Binder variants against a bacterial OB-fold domain-containing protein

Target sequence: MSLHRTLIVSLAACALLAGSAHAQYVGPTTGPAAPGNVAAILKNPVDDQAVVLRGNLLRKVGNEKYTFSDGTAEIRVDIDDKVFMNRKIDARTRVEIRGEVEKDFMESPEIDVDVLTVVP

Starting minibinder sequence: MRAALKRQRAVLEAQYLALSDLLNNAGLDEEDARVARRLMREFMRAIRALHEQMREVKELRKTAYEEYGPPGEDPNLSPEMRAFLRDLFQ

Folding the sequences together gives this model.
């Protein structure tokens, strides 16, 4: 193991400690215009970007994970059980989701859903 | 907390990409290439760990919001708790 690895890890740890005090605004920040659909999100995903989308939850694909589509494309969404509230929702149920894009380094984007509403 | 973690993430990602560029473009001998690949794996582990921390902060924000409402100066909370909540939503 080279000394460079040790030094790089140490610098990263120091930077984490030093950076916590700079932002004073606690609400949402102004960013790029909110994307209008899933296809736009997939084309240019921006981590933490707020989104509001209407569509359908096509299938459950894991624990608290679903596939969502608004008709333009499909995207994975995370819907906490507390947000889902044991509602009876199937692929034909139209919903509105509000949340944020989660874009991890070198991974496909997902949406963390904060509010799930059934659309009449 | 989360804003600071994002700044750290950017540093780690830049370092990963710099090592990738060196590996692909600098004509490293096999020993140096092996070291570069090992360092890239270490940076990727650090980036993934940081993503986990950021998810944990997001979950803690949700729990705090449910328990205490929007961050603010609730006079029923201790000064220490109010400071913690302010930092949590940074």
């Amino acid at each position: 193991m080279s000394l460079h690895r040790t030094l790089i890890v140490s610098l990263a740890a120091c930077a984490l400690l030093a950076g916590s005090a700079h932002a004073q605004y606690v609400g949402p920040t102004t960013g790029p215009a909110a994307p209008g659909n899933v296809a736009a999100i997939l084309k240019n995903p921006v981590d933490d970007q707020a989104v509001v989308l209407r569509g359908n939850l096509l299938r459950k694909v894991g624990n608290e994970k679903y596939t969502f589509s608004d008709g333009t494309a499909e995207i994975r969404v995370d819907i906490d059980d507390k947000v889902f509230m044991n509602r009876k929702i199937d692929a034909r149920t139209r919903v509105e989701i509000r949340g944020e894009v989660e874009k991890d380094f070198m991974e496909s984007p997902e949406i963390d859903v904060d509010v799930l509403t059934v659309v009449p | 907390m989360r804003a600071a973690l994002k700044r750290q993430r950017a540093v780690l990602e830049a370092q990963y990409l710099a090592l990738s560029d060196l590996l692909n473009n600098a004509g490293l001998d096999e020993e140096d290439a092996r070291v570069a690949r090992r360092l890239m794996r270490e940076f990727m582990r650090a980036i993934r760990a940081l993503h986990e921390q950021m998810r944990e902060v997001k979950e803690l924000r949700k729990t705090a919001y449910e328990e205490y409402g929007p961050p603010g100066e609730d006079p029923n909370l201790s000064p220490e708790m109010r400071a913690f909540l302010r930092d949590l939503f940074q």

All structures and binding outcomes here were computed, and would need testing at the bench.

1. The first variant made three swaps in the binder: Q8→H and Y16→G in helix 1, and E66→K in helix 2. Q8 had grazed target A15, Y16 had rested against target F105 and M106, and E66 had formed a salt bridge with target K82. Predicted affinity was far lower than for the starting design, which remained the running best. No reliable binding pose emerged. Stripping away an aromatic ring and facing one lysine with another were both plausible causes.

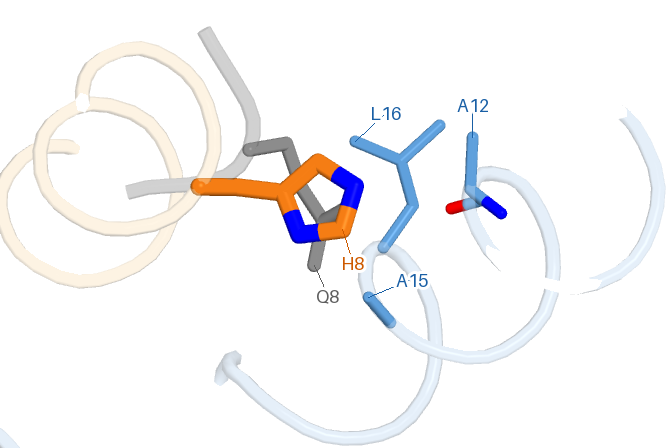
Q8→H near target A12, A15 and L16, with the old side chain gray, the new one orange and target residues blue. Throughout, dashed lines are the polar contacts of just the one model drawn; the text goes by what most predictions agree on, which may be fewer bonds.

2. Next came R7→E, I47→L and K62→M. In helix 1, R7 had only brushed target G19; in helix 2, I47 had packed against target F105 and K62 had paired with target D114. This variant scored far below the running best, and the model could not place it with confidence. Losing positive charge probably suited this acidic site poorly, although leucine's different branching may also have disturbed the fit around target F105.

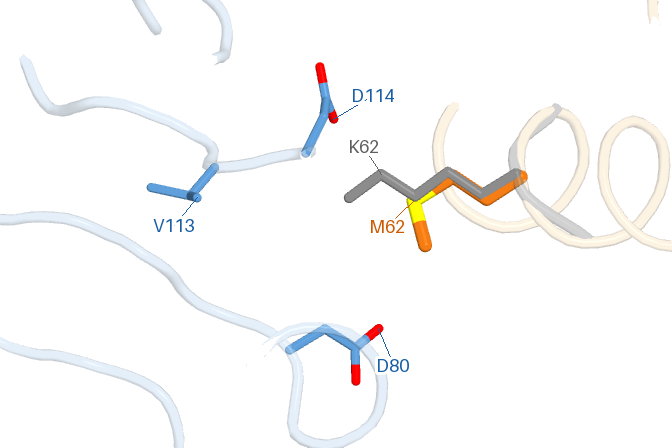
K62→M with target D80, V113 and D114, overlaid on the earlier pose.

3. The single swap E42→D shortened a helix 2 side chain that had no consistent contact with the target. The modelled interaction was about as strong as before, so the starting design was kept. The pose shifted, but binder D42 found no steady partner either. A neutral result was reasonable for a swap that preserved charge outside the contact surface.

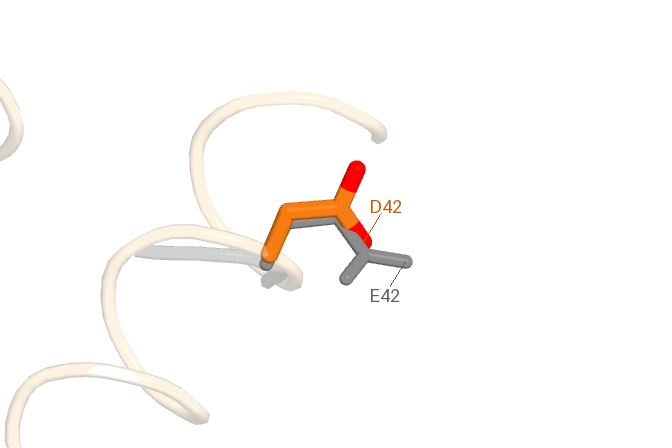
E42→D, with no target residue near enough to be shown.

4. R2→Y, L39→E and Q90→I were tried together. R2, at the start of helix 1, had made a salt bridge with target D48; L39 in helix 2 had no regular partner; and the terminal Q90 had leaned on target A23. The modelled interaction got stronger, and all three swaps were carried forward in the new running best. Binder Y2 both packed against target D48 and hydrogen-bonded to it, binder E39 just reached target V9, and binder I90 held no lasting contact. The pose shifted, and binder K58 lost its salt bridge to target E100. Tyrosine's combination of a broad ring and a hydroxyl may have helped, but no variant separated its effect from the other two.

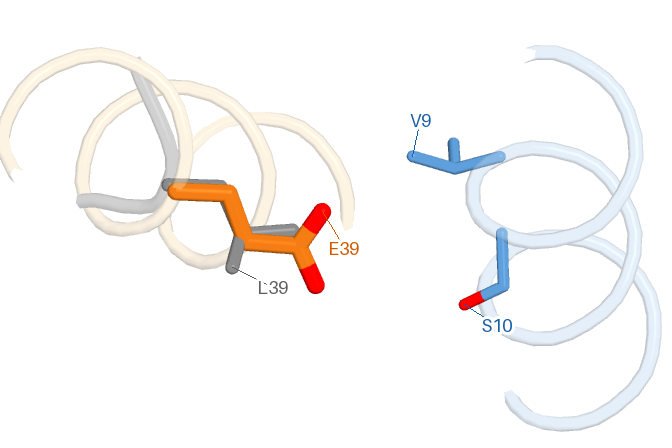
L39→E beside target V9 and S10, shown in the new pose.

5. L28→M changed a binder loop residue that had made no sustained contact with the target. Predicted affinity was essentially unchanged, and the swap was not kept. Although the pose moved, the methionine also stayed unengaged, so exchanging one hydrophobic side chain for another here probably gave the target little to respond to.

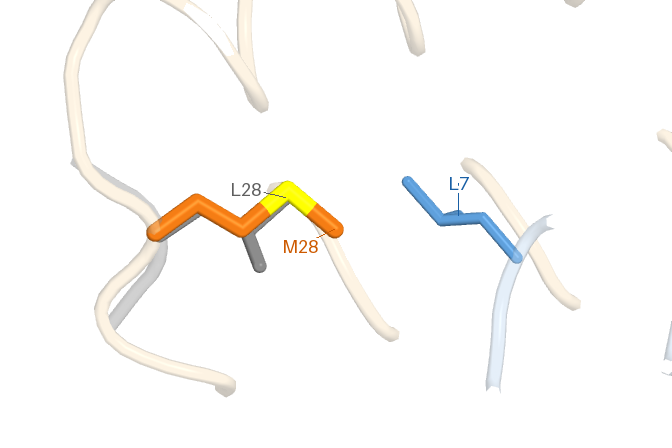
The binder's L28→M swap, with target L7 nearby.

6. Three positions went to alanine: E13→A, P75→A and I90→A. E13 in helix 1 had lain against target F105, whereas the loop residues P75 and I90 had no steady partners on the target. By the model, this variant was far less likely to bind than the running best, and it had no dependable pose. Glutamate's methylene groups can pack against an aromatic ring, so trimming them may have cost useful contact. Removing the proline could also have loosened the binder's loop.

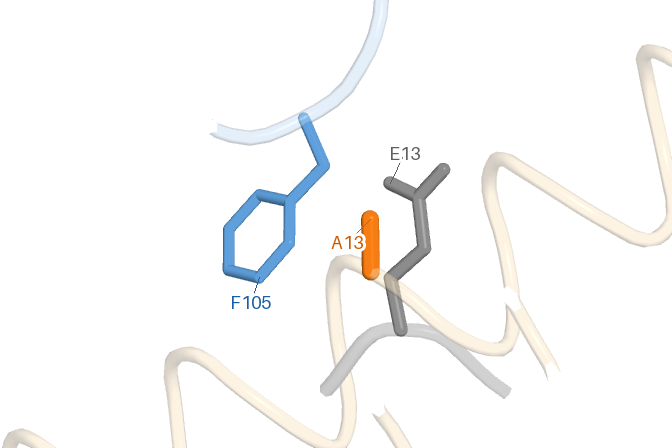
E13→A on the binder, next to target F105.

7. This variant combined E13→V, L22→T and M44→E. E13 and M44 had packed against target F105 from helices 1 and 2 respectively, while L22 had skimmed target A12. The modelled interaction became much weaker than that of the running best. With no trustworthy pose to inspect, one suspect was M44→E, since a charged group is costly to bury against a phenyl ring. Valine, which is short and poorly suited to helices, may have added to the loss.

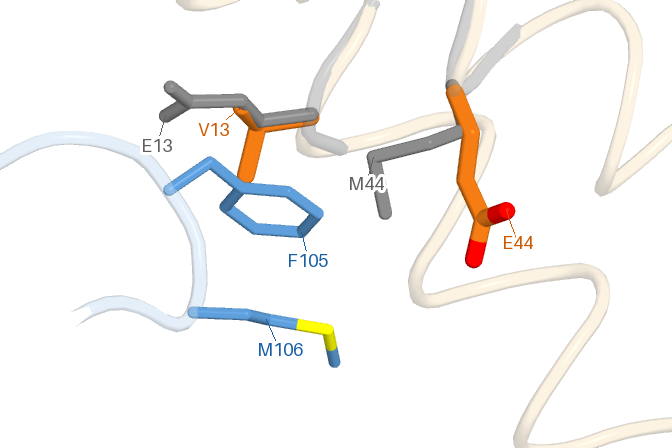
E13→V and M44→E around target F105 and M106, overlaid on the earlier pose.

8. I47→F, M54→Q and E66→A all fell in helix 2. I47 had sat against target F105, M54 had lightly touched target D47, and E66 had paired with target K82. The result scored far below the running best, leaving its position on the target uncertain. Phenylalanine may have been too bulky for the space that isoleucine filled, and alanine could not have maintained the salt bridge.

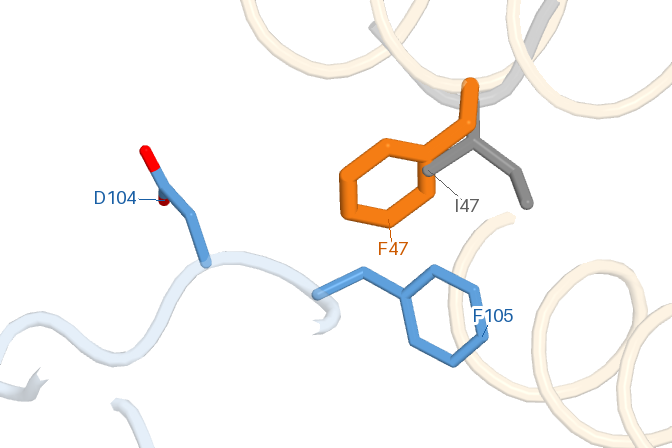
I47→F beside target D104 and F105, overlaid on the earlier pose.

9. The next swaps were K6→H, Q15→M and D32→Y. In helix 1, K6 had formed a salt bridge with target D48 and Q15 had brushed target A13 and L17; D32 in helix 2 had rested on target R5. Predicted affinity dropped far below that of the running best, and no convincing complex was found. Histidine is shorter than lysine and mostly uncharged at neutral pH, so a lost salt bridge was a likely contributor. Removing an acid beside the target's arginine may also have mattered.

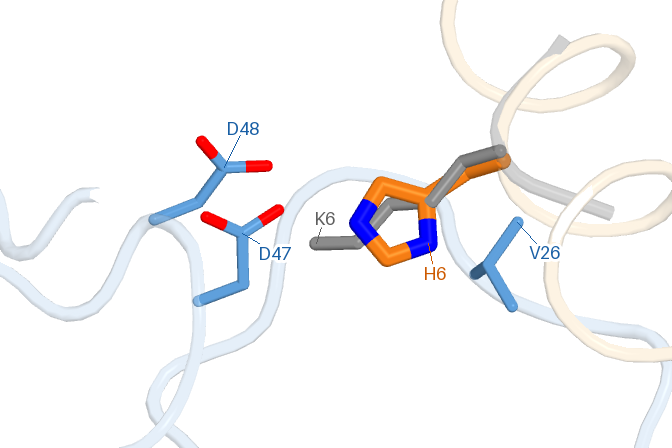
K6→H with target V26, D47 and D48, overlaid on the earlier pose.

10. V11→L, G27→E and K58→Y followed. V11 in helix 1 had packed against target L17, the loop residue G27 had no regular contact, and K58 in helix 2 had bridged to target D48 and D112. The model judged this variant much less likely to bind than the running best and could not settle on a pose. Tyrosine probably could not replace a positive charge between those aspartates, though losing a flexible glycine might also have strained the loop.

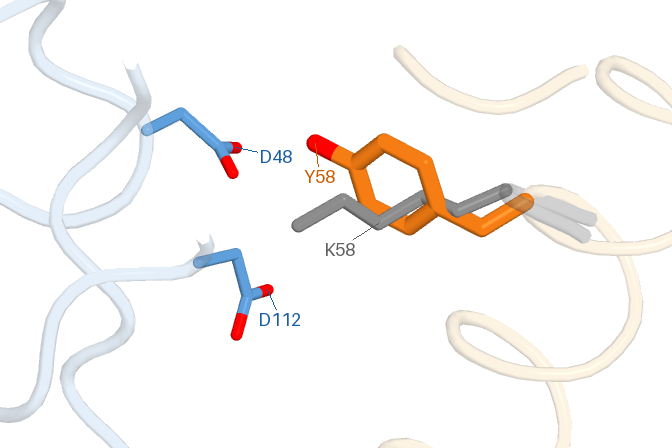
K58→Y near target D48 and D112, overlaid on the earlier pose.

11. Another variant carried A3→Y, E13→F and E39→N. A3, early in helix 1, had no stable partner, E13 had lain against target F105, and E39 had grazed target V9. Relative to the running best, the modelled interaction was far weaker. No new contacts could be assigned reliably. Either large ring might have crowded the interface; placing an aromatic residue near a target phenylalanine helps only if there is room for it.

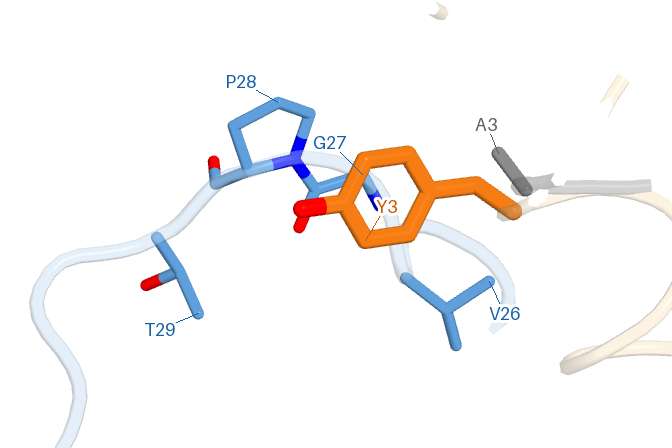
A3→Y near target V26, G27, P28 and T29, overlaid on the earlier pose.

12. V11→I was combined with E59→P and S78→P. V11 had touched target L17, while neither E59 in helix 2 nor the loop residue S78 had a steady target contact in the running best. Predicted affinity was much lower, and the pose was unresolved. The old contacts did little to explain so large a loss. Proline lacks the backbone NH that a helix needs for hydrogen bonding, so it may have distorted helix 2 right beside binder K58.

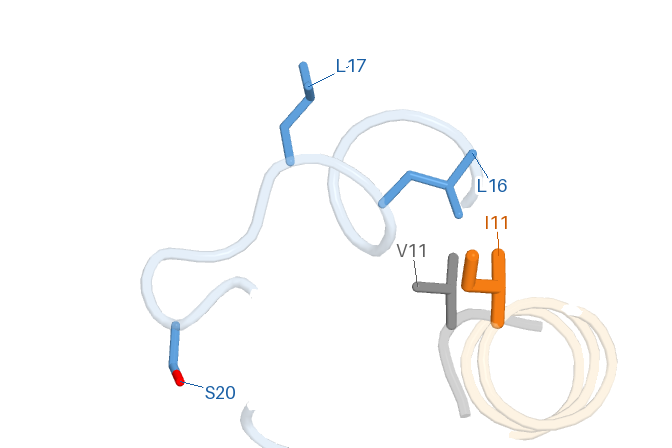
V11→I on the binder, among target L16, L17 and S20.

13. Here the swaps were K6→E, L19→F and I47→V. K6 had paired with target D48, L19 in helix 1 had packed against target V9, and I47 had contacted target F105. The variant scored far below the running best, with no credible docking arrangement. Charge reversal likely turned attraction to target D48 into repulsion. This was also another loss involving binder position 47, but that residue had never been changed alone.

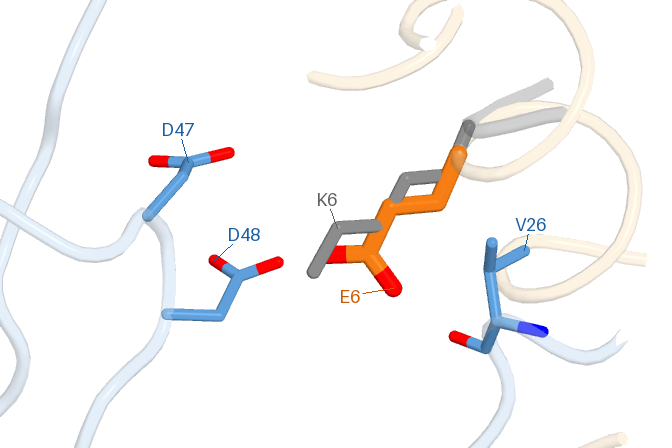
K6→E with target V26, D47 and D48, overlaid on the earlier pose.

14. A3→Q, K6→G and E13→A all altered helix 1. A3 had been unengaged, K6 had made its salt bridge with target D48, and E13 had packed against target F105. The modelled interaction got weaker, and the running best stayed in place. The variant adopted a different pose, in which binder Q3 hydrogen-bonded to the backbone of target D48 while binder G6 and A13 held no steady contacts. The new bond apparently did not make up for what was lost. Because this decline was milder than in variant 6, the size of that earlier drop could not simply be assigned to E13→A.

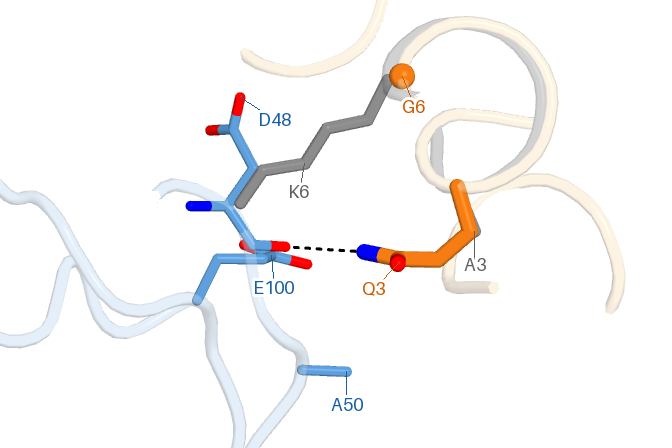
A3→Q and K6→G with target D48, A50 and E100, shown in the new pose.

15. E13→N, G27→Y and K58→Q revisited familiar positions. E13 had leaned on target F105, G27 had no consistent partner, and K58 had paired with target D48 and D112. Binding was far less likely than for the running best, by the model, and no pose was well supported. Glutamine can donate hydrogen bonds but, like the tyrosine in variant 10, lacks lysine's charge. That offered a common explanation, although both variants also replaced binder G27.

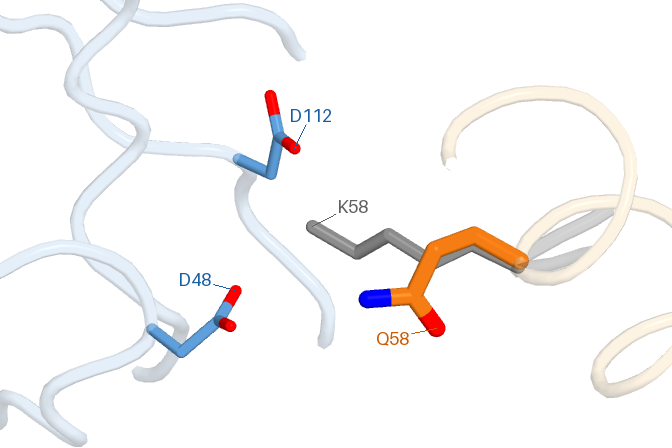
K58→Q near target D48 and D112, overlaid on the earlier pose.

16. H51→E changed a single helix 2 residue, which had packed against target D104 in the running best. Predicted affinity was far higher, and this variant became the running best. Binder E51 still packed against target D104, despite their like charges, and gained a hydrogen bond to the backbone of target F105. As the pose shifted, binder R48 also hydrogen-bonded to that residue's backbone and packed against target E107. A carboxylate is a good acceptor for a backbone NH, and the new contacts probably outweighed the repulsion, perhaps helped by the nearby positive charges of binder R48 and R55.

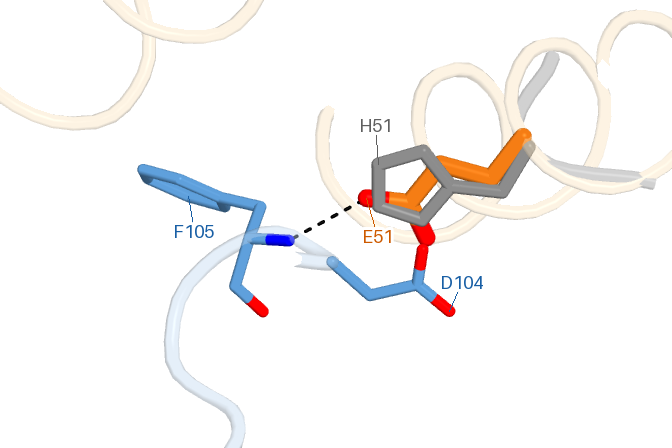
H51→E beside target D104 and F105, shown in the new pose.

17. Q53→E added an acid at a helix 2 position that had no persistent target contact. It scored about level with the running best and was not carried forward. Binder E53 likewise had no steady partner. The pose shifted and binder K6 gained a hydrogen bond to the backbone of target D47, but that brought no clear predicted benefit.

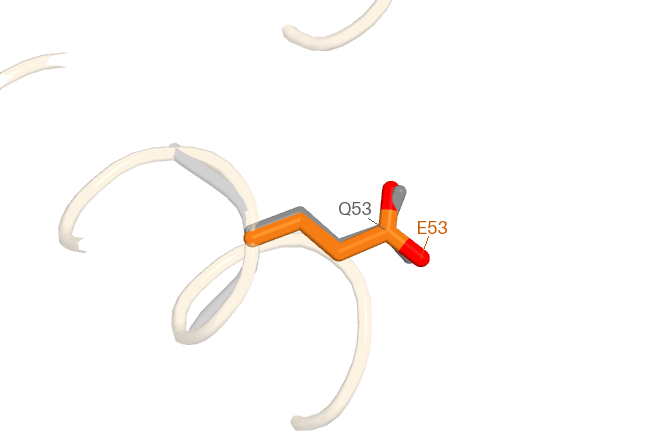
Q53→E, with no target residue close enough to appear.

The best design overall was variant 16, which carried R2→Y, L39→E, H51→E and Q90→I. Its predicted affinity was far higher than that of the starting design, and its interface was modelled with confidence.

Final sequence: MYAALKRQRAVLEAQYLALSDLLNNAGLDEEDARVARREMREFMRAIRALEEQMREVKELRKTAYEEYGPPGEDPNLSPEMRAFLRDLFI

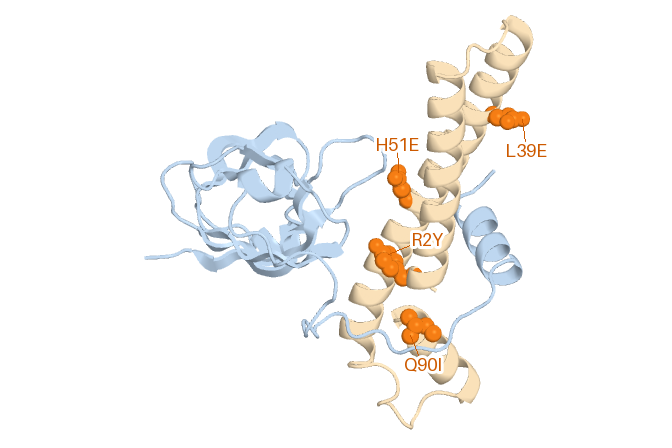
The final complex, with the target pale blue, the binder pale orange and side chains that differ from the start as orange spheres.

Taken together, the predictions favored a binder that surrounded target F105 with nonpolar surface from both helices. Binder Y16, L17, M44 and I47 supplied it, probably along with the carbon stem of E13, and Y16 also reached target M106. Beside this patch, the model preferred side chains able to hydrogen-bond to the backbone of target F105: glutamate at binder position 51, the only swap that improved the prediction on its own, and arginine at 48.

Around that core, the favored design met a largely acidic surface with long, positive side chains. Binder K6 paired with target D48, R9 with target D47, R48 with target E107, R55 with target E102 and D104, and K58 with target D48 and D112. Binder E66 provided the opposite pairing with target K82, and binder Y2 offered target D48 a ring and a hydroxyl. Charge matching was not absolute, since binder E51 and E59 sat near target D104 and D80 respectively.

The predictions argued against removing the charges at binder positions 6, 58 and 66, reshaping the packing residues at 13, 16, 44 and 47, or putting proline into helix 2. Those warnings all came from combined swaps, so each position's share remained uncertain. Mild changes at the non-contacting binder positions 28, 42 and 53 were tolerated but gave no predicted gain.